# Designing an antibody against a YozE SAM-like domain

A tryptophan sits at the start of a helix in this target, a YozE SAM-like domain-containing protein from Sphingomonas, with several aspartates around it. The binder is an antibody Fv. Every structure and outcome here is a computer prediction, and none has been measured.

Target: MPFGKWITTQRDRGDWVDGIADAARADRTFPKNGDPEAVRKHLRSQQADGDAFAAIDDAESEWMSL

Starting binder: VH: DVQLVESGGGLVQPGGSRKLSCSASGFTFKNRAMHWVRQAPEKGLEWVAYISISGSRIYYADTVKGRFTISRDDPKNTLFLQMTSLRSEDTAMYYCVRIIYGYSKPDQFFWGQGTTLTVSS VL: DIVMTQATSSVPVTPGESVSISCRSSKSVKLGFGISYLYWFLQRPGQSPQLLIYRVSNRASGVPDRFSGSGSGTAFTLTISRLEAEDVGVYYCMQRFSRSLTFGAGTKLELK

Here is the predicted structure of the unmutated complex.
Amino acid sequence: MPFGKWITTQRDRGDWVDGIADAARADRTFPKNGDPEAVRKHLRSQQADGDAFAAIDDAESEWMSL
Amino acid sequence: DVQLVESGGGLVQPGGSRKLSCSASGFTFKNRAMHWVRQAPEKGLEWVAYISISGSRIYYADTVKGRFTISRDDPKNTLFLQMTSLRSEDTAMYYCVRIIYGYSKPDQFFWGQGTTLTVSS
Amino acid sequence: DIVMTQATSSVPVTPGESVSISCRSSKSVKLGFGISYLYWFLQRPGQSPQLLIYRVSNRASGVPDRFSGSGSGTAFTLTISRLEAEDVGVYYCMQRFSRSLTFGAGTKLELK
């Protein structure tokens, strides 16, 4: 599963990935077929804060372990 | 039913050590970040510690940093708080807390019943 | 670091009145895409805290509509209309910042 799509499936984690996933599900422009860098580029264009990028780092580590 | 049950409290002398446990049931424990929150007698709530889903991110309140260690045993559905160099100001009811951030549902907080630590001579 | 301030520690109340409780943060915290994770809890004697309001203004499941939350930036308010005797207890605001939680000191509502 591409990283972008995998993010959209994340729910009820109790961490910051929940917020990113909620935003991604409502965003038609979110790079669902993208890799972690595509997602980071998207978040930069949305002016996401530094905690959002820390959440993506955590999520990427989990996704790579699948 | 989500249940969180804290244990391991009791009376401890200043400078002593104690390990608190939180047994979790009714949810997939390994897929959840967890918190410890405490409340001193007749005082407000104070966040103590956080542990991420994988245990790779751990954060502490400044008041306990260097003395307390949060950990998890996912196969046993158990959260821990190892406390050392205990002080009288660590006397409190200790809660483990699980949070759900909903997408189409309300946010939820699940609190245990708490376990009391008393640090006294 | 965020400091949450509830300037009023105790408010004597009478059933039927409307009561507002204030909470201020030392700085504006919006996470993700502009979301303030500001919460209100009620703690009755001998009980664990009960969530009333999440993300500033949303009532938690089972919370009566006499409870409402408002605010933005650094200033937040919980309002209880037509207060009932069961509403007494200590009210805490809490703001989530990244992986930590910061509580206000609490505001106690007690019957006159």
């Amino acid at each position: 599963m591409p990283f972008g799509k995998w993010i959209t499936t994340q729910r009820d984690r109790g961490d910051w990935v929940d917020g990113i996933a909620d935003a991604a599900r409502a965003d038609r422009t979110f790079p669902k077929n993208g890799d972690p860098e595509a997602v980071r580029k998207h978040l930069r264009s949305q002016q996401a804060d530094g905690d959002a990028f820390a959440a993506i780092d955590d999520a990427e580590s989990e996704w790579m372990s699948l | 039913d989500v249940q969180l049950v804290e244990s391991g409290g009791g009376l401890v002398q200043p400078g002593g050590s104690r390990k608190l446990s939180c047994s979790a049931s009714g949810f997939t424990f390994k897929n959840r970040a967890m918190h410890w929150v405490r409340q001193a007698p007749e005082k407000g709530l104070e966040w103590v510690a956080y542990i991420s889903i994988s245990g790779s991110r751990i954060y502490y309140a400044d008041t306990v940093k260097g003395r307390f260690t949060i950990s998890r045993d996912d196969p046993k559905n158990t959260l821990f708080l190892q406390m050392t160099s205990l002080r009288s100001e660590d006397t409190a009811m200790y809660y483990c807390v699980r949070i759900i951030y909903g997408y189409s549902k309300p946010d939820q907080f699940f609190w245990g019943q708490g376990t009391t630590l008393t640090v006294s001579s | 670091d965020i400091v949450m301030t509830q300037a009023t520690s105790s408010v004597p109340v009478t059933p039927g009145e409307s009561v507002s409780i204030s909470c201020r943060s030392s700085k504006s915290v919006k996470l993700g895409f502009g979301i303030s994770y500001l919460y209100w809890f009620l703690q009755r004697p001998g009980q664990s805290p009960q969530l009333l309001i999440y993300r500033v203004s949303n009532r938690a499941s089972g919370v009566p509509d006499r409870f409402s939350g408002s605010g933005s930036g650094t200033a937040f308010t919980l309002t209880i209309s037509r207060l009932e005797a069961e509403d007494v207890g200590v009210y805490y605001c809490m703001q989530r910042f990244s992986r930590s939680l910061t509580f206000g000191a609490g505001t106690k509502l007690e019957l006159k």

Numbering runs sequentially along each chain. HC and LC mark the antibody's heavy and light chains, and residues without either label belong to the target. Each round modifies the incumbent, the best design so far.

## Round 1: HC A33N + LC K30Y + LC L31F + LC S98R

HC A33 shares a backbone hydrogen bond with R13. In CDR-L1, LC K30 grazes D49 and LC L31 rests on W16, while LC S98 in CDR-L3 hydrogen-bonds to W16 and D51.

The variant is predicted to bind worse and is dropped. Its pose is uncertain, though four larger side chains may crowd the interface.

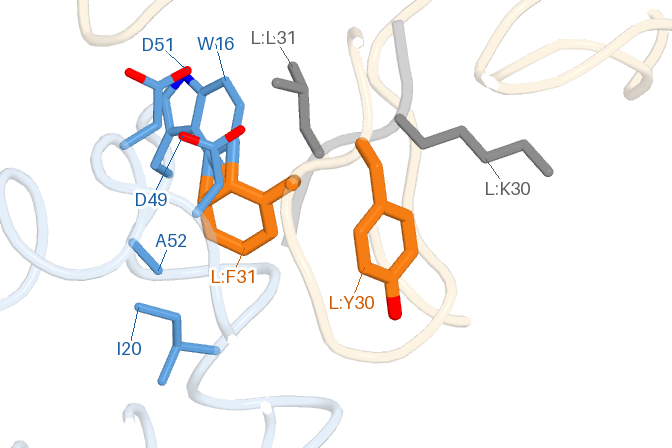
LC L31F + LC K30Y near W16, D49 and D51, with old side chains gray, new ones orange and target residues blue. These views use one predicted model apiece and draw its polar contacts as dashes; the text follows the consensus of the predictions, so the two can differ.

## Round 2: HC I100T + HC S104D + LC G32F + LC R99N

In CDR-H3, HC I100 lies against D12 and HC S104 makes no lasting contact. The LC G32 backbone hydrogen-bonds to D49, and LC R99 forms a salt bridge with D58.

A predicted gain makes this the incumbent. LC F32 now meets W16, I20 and A52, and HC R98 pairs with D12. HC T100 stays on D12, HC D104 remains free, and LC N99 only brushes W16. Burying the new ring plausibly outweighs the lost salt bridge, although no swap is isolated.

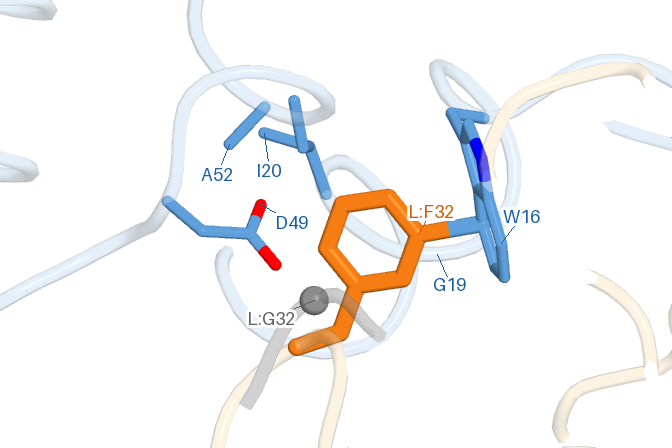
LC G32F beside W16, I20 and A52.

## Round 3: HC R57V + HC Y101L

HC R57 in CDR-H2 forms a salt bridge with D58 and hydrogen-bonds to the A54 backbone. HC Y101 in CDR-H3 covers G14.

The pair brings a large predicted loss and is discarded. No reliable pose emerges, but both replacements are nonpolar, probably a poor match for this acidic surface.

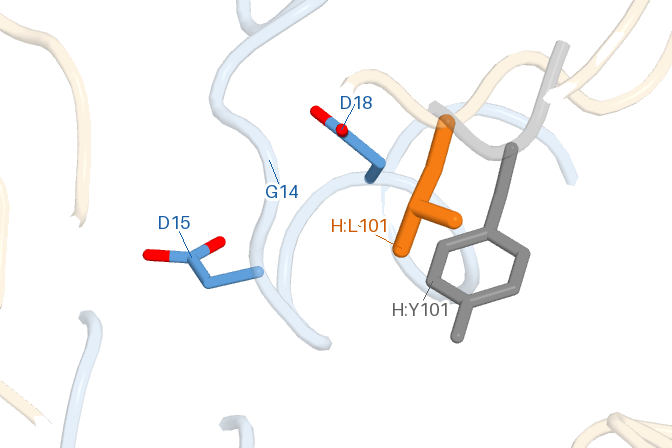
HC Y101L near G14, D15 and D18.

## Round 4: HC R32Y + LC Y37V

HC R32 in CDR-H1 contacts R13 and holds D12 through a salt bridge and a hydrogen bond to its backbone. LC Y37 leans on W16.

Predicted binding is far worse, so the incumbent stays. The pose is unresolved, and either the missing charge or the smaller side chain beside W16 could be responsible.

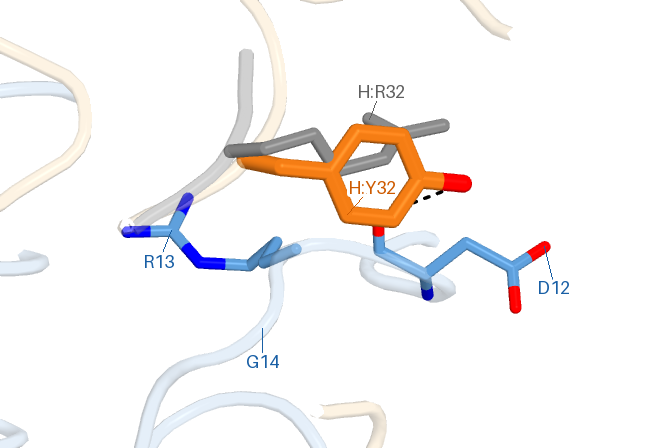
HC R32Y near D12, R13 and G14.

## Round 5: HC R57H + HC Y103L

HC R57 pairs with D58, while HC Y103 in CDR-H3 rests on D22 and hydrogen-bonds to it through the backbone.

These swaps are predicted to be damaging and are not kept. HC L103 preserves both D22 contacts, but HC H57 offers D58 a hydrogen bond in place of the salt bridge. D12 trades HC R32 and HC R98 for HC K105, and HC D104 approaches the like-charged D22. Poorer charge pairing is a likely cause.

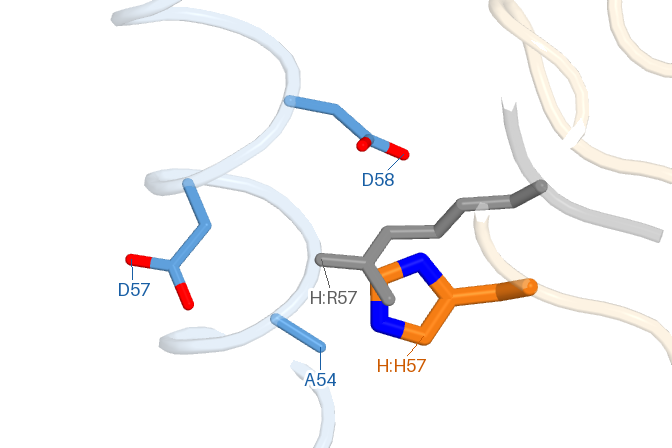
HC R57H beside A54, D57 and D58.

## Round 6: HC I53V + HC G102K + HC Y103F + LC Y37H

HC I53 in CDR-H2 lies against R13. HC G102 skims D22, HC Y103 sits on it, and LC Y37 touches W16.

The variant is predicted to bind much worse and is set aside. Without a dependable pose, the contacts cannot explain why.

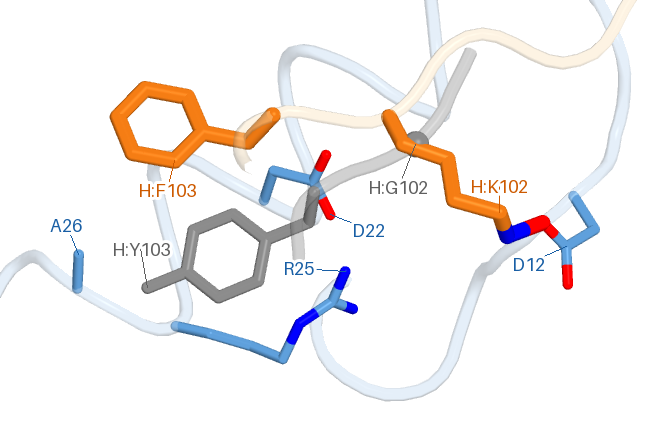
HC Y103F + HC G102K near D12, D22 and R25.

## Round 7: LC F32S + LC R96L

LC F32 nestles among W16, I20 and A52, and LC R96 in CDR-L3 also presses on W16.

A large predicted loss leaves the incumbent in place. The pose is uncertain, but serine presumably cannot fill the space the ring occupied.

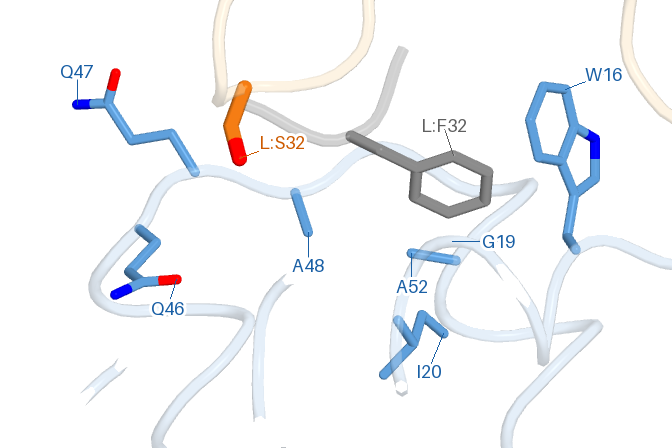
LC F32S laid onto the earlier design's pose, near W16, I20 and A52.

## Round 8: HC Y50S + LC F97N

Both rings are marginal contacts: HC Y50 in CDR-H2 brushes G14 and D15, and LC F97 in CDR-L3 brushes D51.

Replacing them is predicted to be very damaging, and both are retained. The variant has no trustworthy pose. Such slight contacts hardly explain the result, so the rings may instead support the antibody's loops.

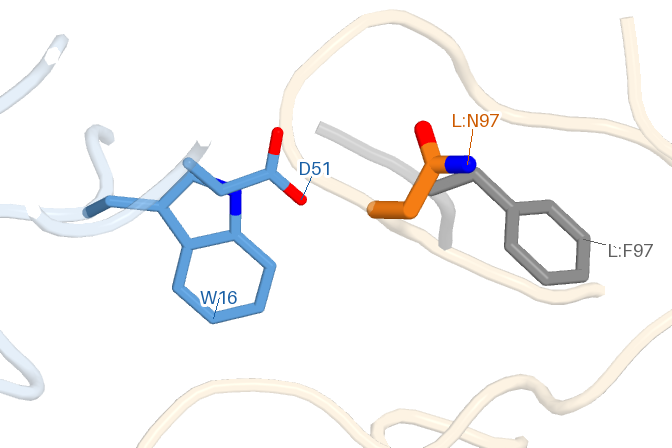
LC F97N laid onto the earlier design's pose, near W16 and D51.

## Round 9: HC R57K + HC Y103A + LC R96K + LC F97Y

The original residues contact, in order, D58 and A54, D22, W16 and, lightly, D51.

This set is predicted to bind worse and is dropped. HC K57 keeps the D58 salt bridge but loses A54, and HC A103 keeps only its backbone bond to D22. LC K96 stays on W16, and LC Y97 settles against D51. Both salt bridges to D12 vanish, as in round 5, which may contribute.

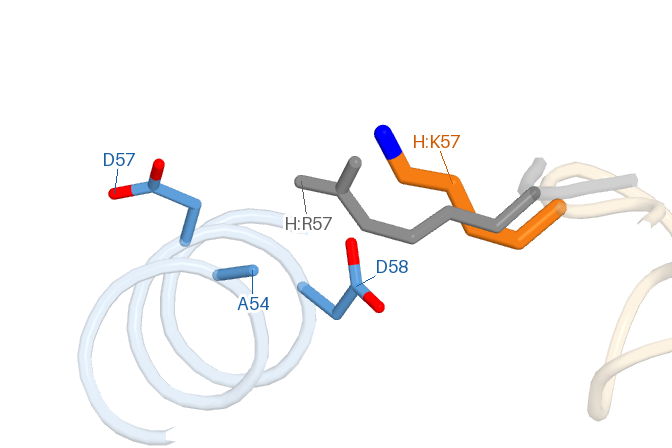
HC R57K beside A54, D57 and D58.

## Round 10: HC I53P + HC Y101S

HC I53 rests against R13 and HC Y101 against G14, both in a target loop.

The swaps are predicted to be advantageous and carry forward. HC P53 keeps the R13 contact, while HC S101 hydrogen-bonds to D18. HC Y50 gains a hydrogen bond to D15 and HC S52 one to E62, although LC S98 loses its bond to D51. A small hydroxyl side chain may suit these carboxylates in a way that round 3's leucine cannot.

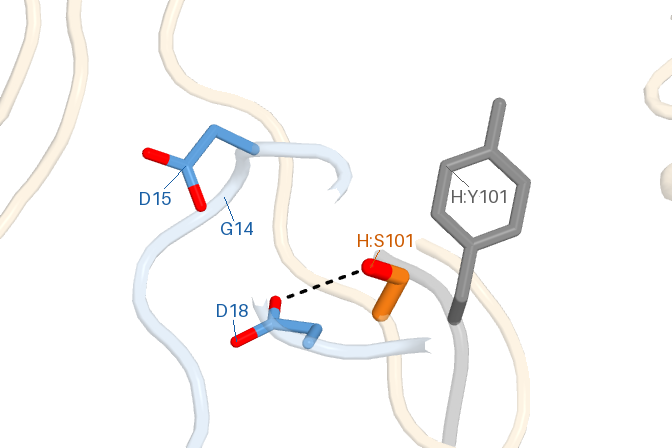
HC Y101S near G14, D15 and D18.

## Round 11: HC K105T + LC L31N

HC K105 in CDR-H3 just reaches D12, and LC L31 lies against W16 and D51.

Predicted binding improves, giving a new incumbent. HC T105 has no persistent contact and LC N31 merely grazes G19. However, LC F32 moves from I20 and A52 onto Q46, Q47 and A48. The benefit may therefore be indirect, through a reseated CDR-L1.

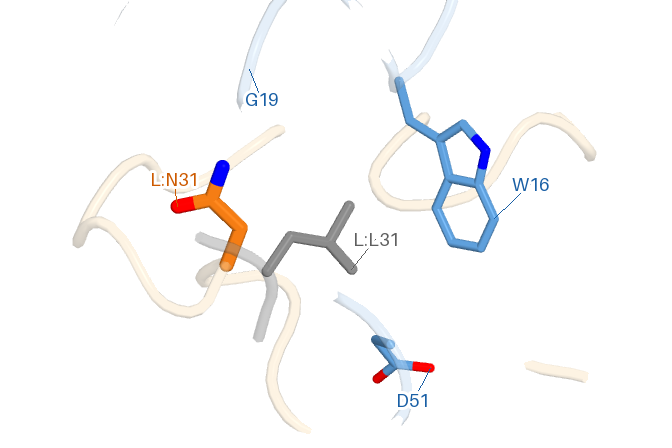
LC L31N near W16, G19 and D51.

## Round 12: HC R98Y + LC F32T

HC R98 in CDR-H3 forms a salt bridge with D12, and LC F32 spans Q46, Q47 and A48.

The result is a large predicted loss, and neither swap survives. HC Y98 scarcely reaches D12. LC T32 hydrogen-bonds to the D49 backbone but covers only A48. Losing a charge pair and a broad contact together probably costs more than one hydrogen bond repays.

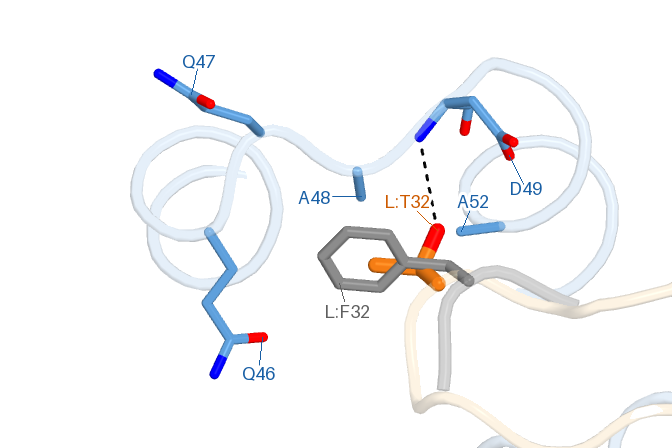
LC F32T beside Q46, Q47, A48 and D49.

## Round 13: HC S56I + HC I99Y

HC S56 in CDR-H2 hydrogen-bonds to S61 and E62 on a target helix. HC I99 in CDR-H3 skims D12, R13 and G14.

The variant is predicted to bind worse and is discarded. HC Y99 gains packing and a hydrogen bond at G14, but HC I56 contacts S65 instead of its old partners. Isoleucine has no hydroxyl to offer S61 and E62, which likely matters more.

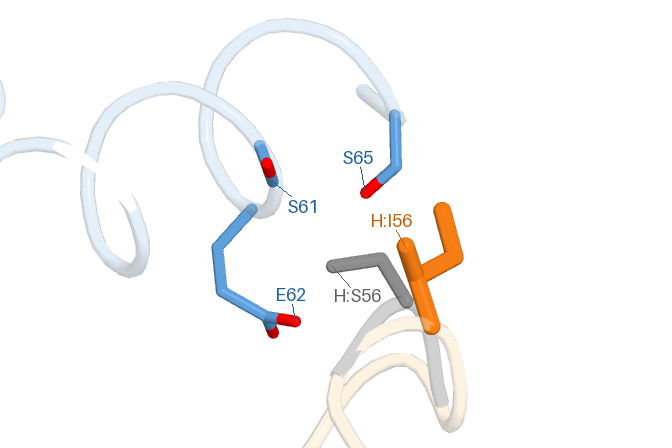
HC S56I beside S61, E62 and S65.

## Round 14: HC R57Q + LC K30T

HC R57 now lies along D58 and S61, pairing with D58 and hydrogen-bonding to the D57 backbone. LC K30 has no stable partner.

A predicted loss keeps the incumbent unchanged. HC Q57 hydrogen-bonds to S61 but cannot form the salt bridge, and LC T30 stays clear of the target. The lost charge is a plausible cause, though round 9 suggests that charge alone may not suffice.

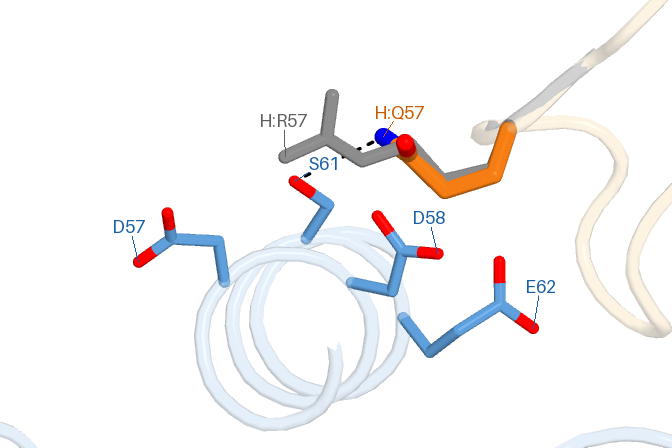
HC R57Q beside D57, D58 and S61.

## Round 15: HC R32Y + HC G102S

HC R32 holds D12 by a salt bridge and a hydrogen bond, while HC G102 makes no sustained contact.

This pair is predicted to bind better and becomes the incumbent. HC Y32 simply rests on D12, but HC S102 hydrogen-bonds to both its side chain and its backbone, and HC D104 pairs with R11. These bonds may compensate for the arginine. HC R32Y also appears in round 4's predicted loss, so its effect seems to depend on the surrounding sequence.

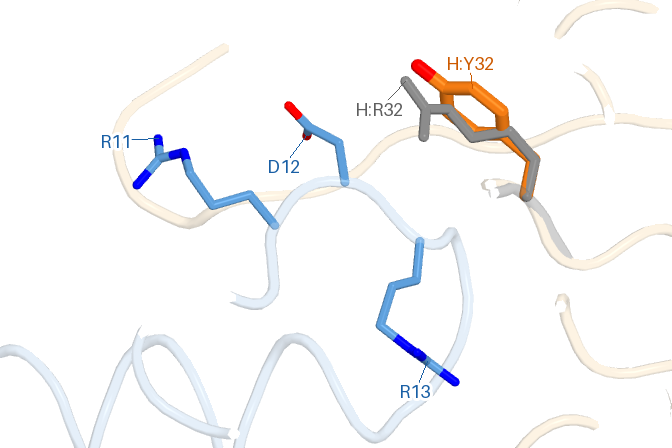
HC R32Y beside R11, D12 and R13.

## The resulting design

The best design overall combines the swaps of rounds 2, 10, 11 and 15. It is predicted to bind far better than the start, with a confidently modelled interface.

Final binder: VH: DVQLVESGGGLVQPGGSRKLSCSASGFTFKNYAMHWVRQAPEKGLEWVAYISPSGSRIYYADTVKGRFTISRDDPKNTLFLQMTSLRSEDTAMYYCVRITSSYDTPDQFFWGQGTTLTVSS VL: DIVMTQATSSVPVTPGESVSISCRSSKSVKNFFGISYLYWFLQRPGQSPQLLIYRVSNRASGVPDRFSGSGSGTAFTLTISRLEAEDVGVYYCMQRFSNSLTFGAGTKLELK

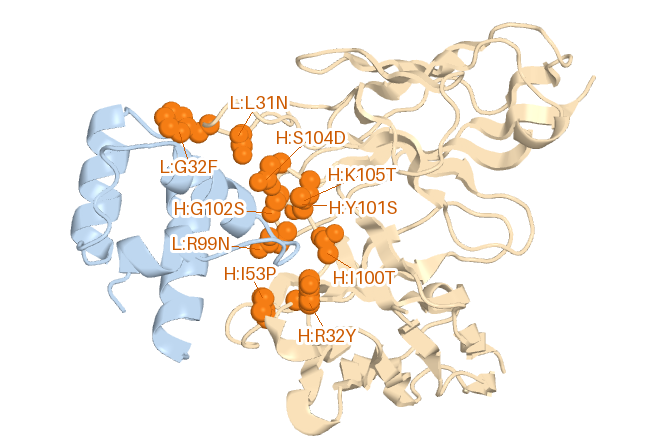
The final complex, with the target pale blue, the binder pale orange and side chains that differ from the start as orange spheres.

## What this target wants

The predictions favor small hydrogen-bond donors against the target's carboxylates: HC S101 and HC S102 at D18 and D12, and HC S52, HC S54 and HC S56 at E62. HC Y50 adds a hydrogen bond to D15, HC Y103 rests on D22, and HC D104 complements R11. At D58, they favor the long, charged HC R57, as all four variants replacing it lose ground.

On the light chain, they favor aromatic cover, with LC F32 over Q46 to A48 and LC F33 against G19, I20, A23 and L43. LC S98 and LC N99 flank W16.

The predictions argue against shrinking LC F32, making HC S56 nonpolar, stripping the rings from HC Y50 and LC F97 together, or removing a salt bridge to D12 without supplying other bonds. Every round changes several residues, so these preferences remain inferences from combinations.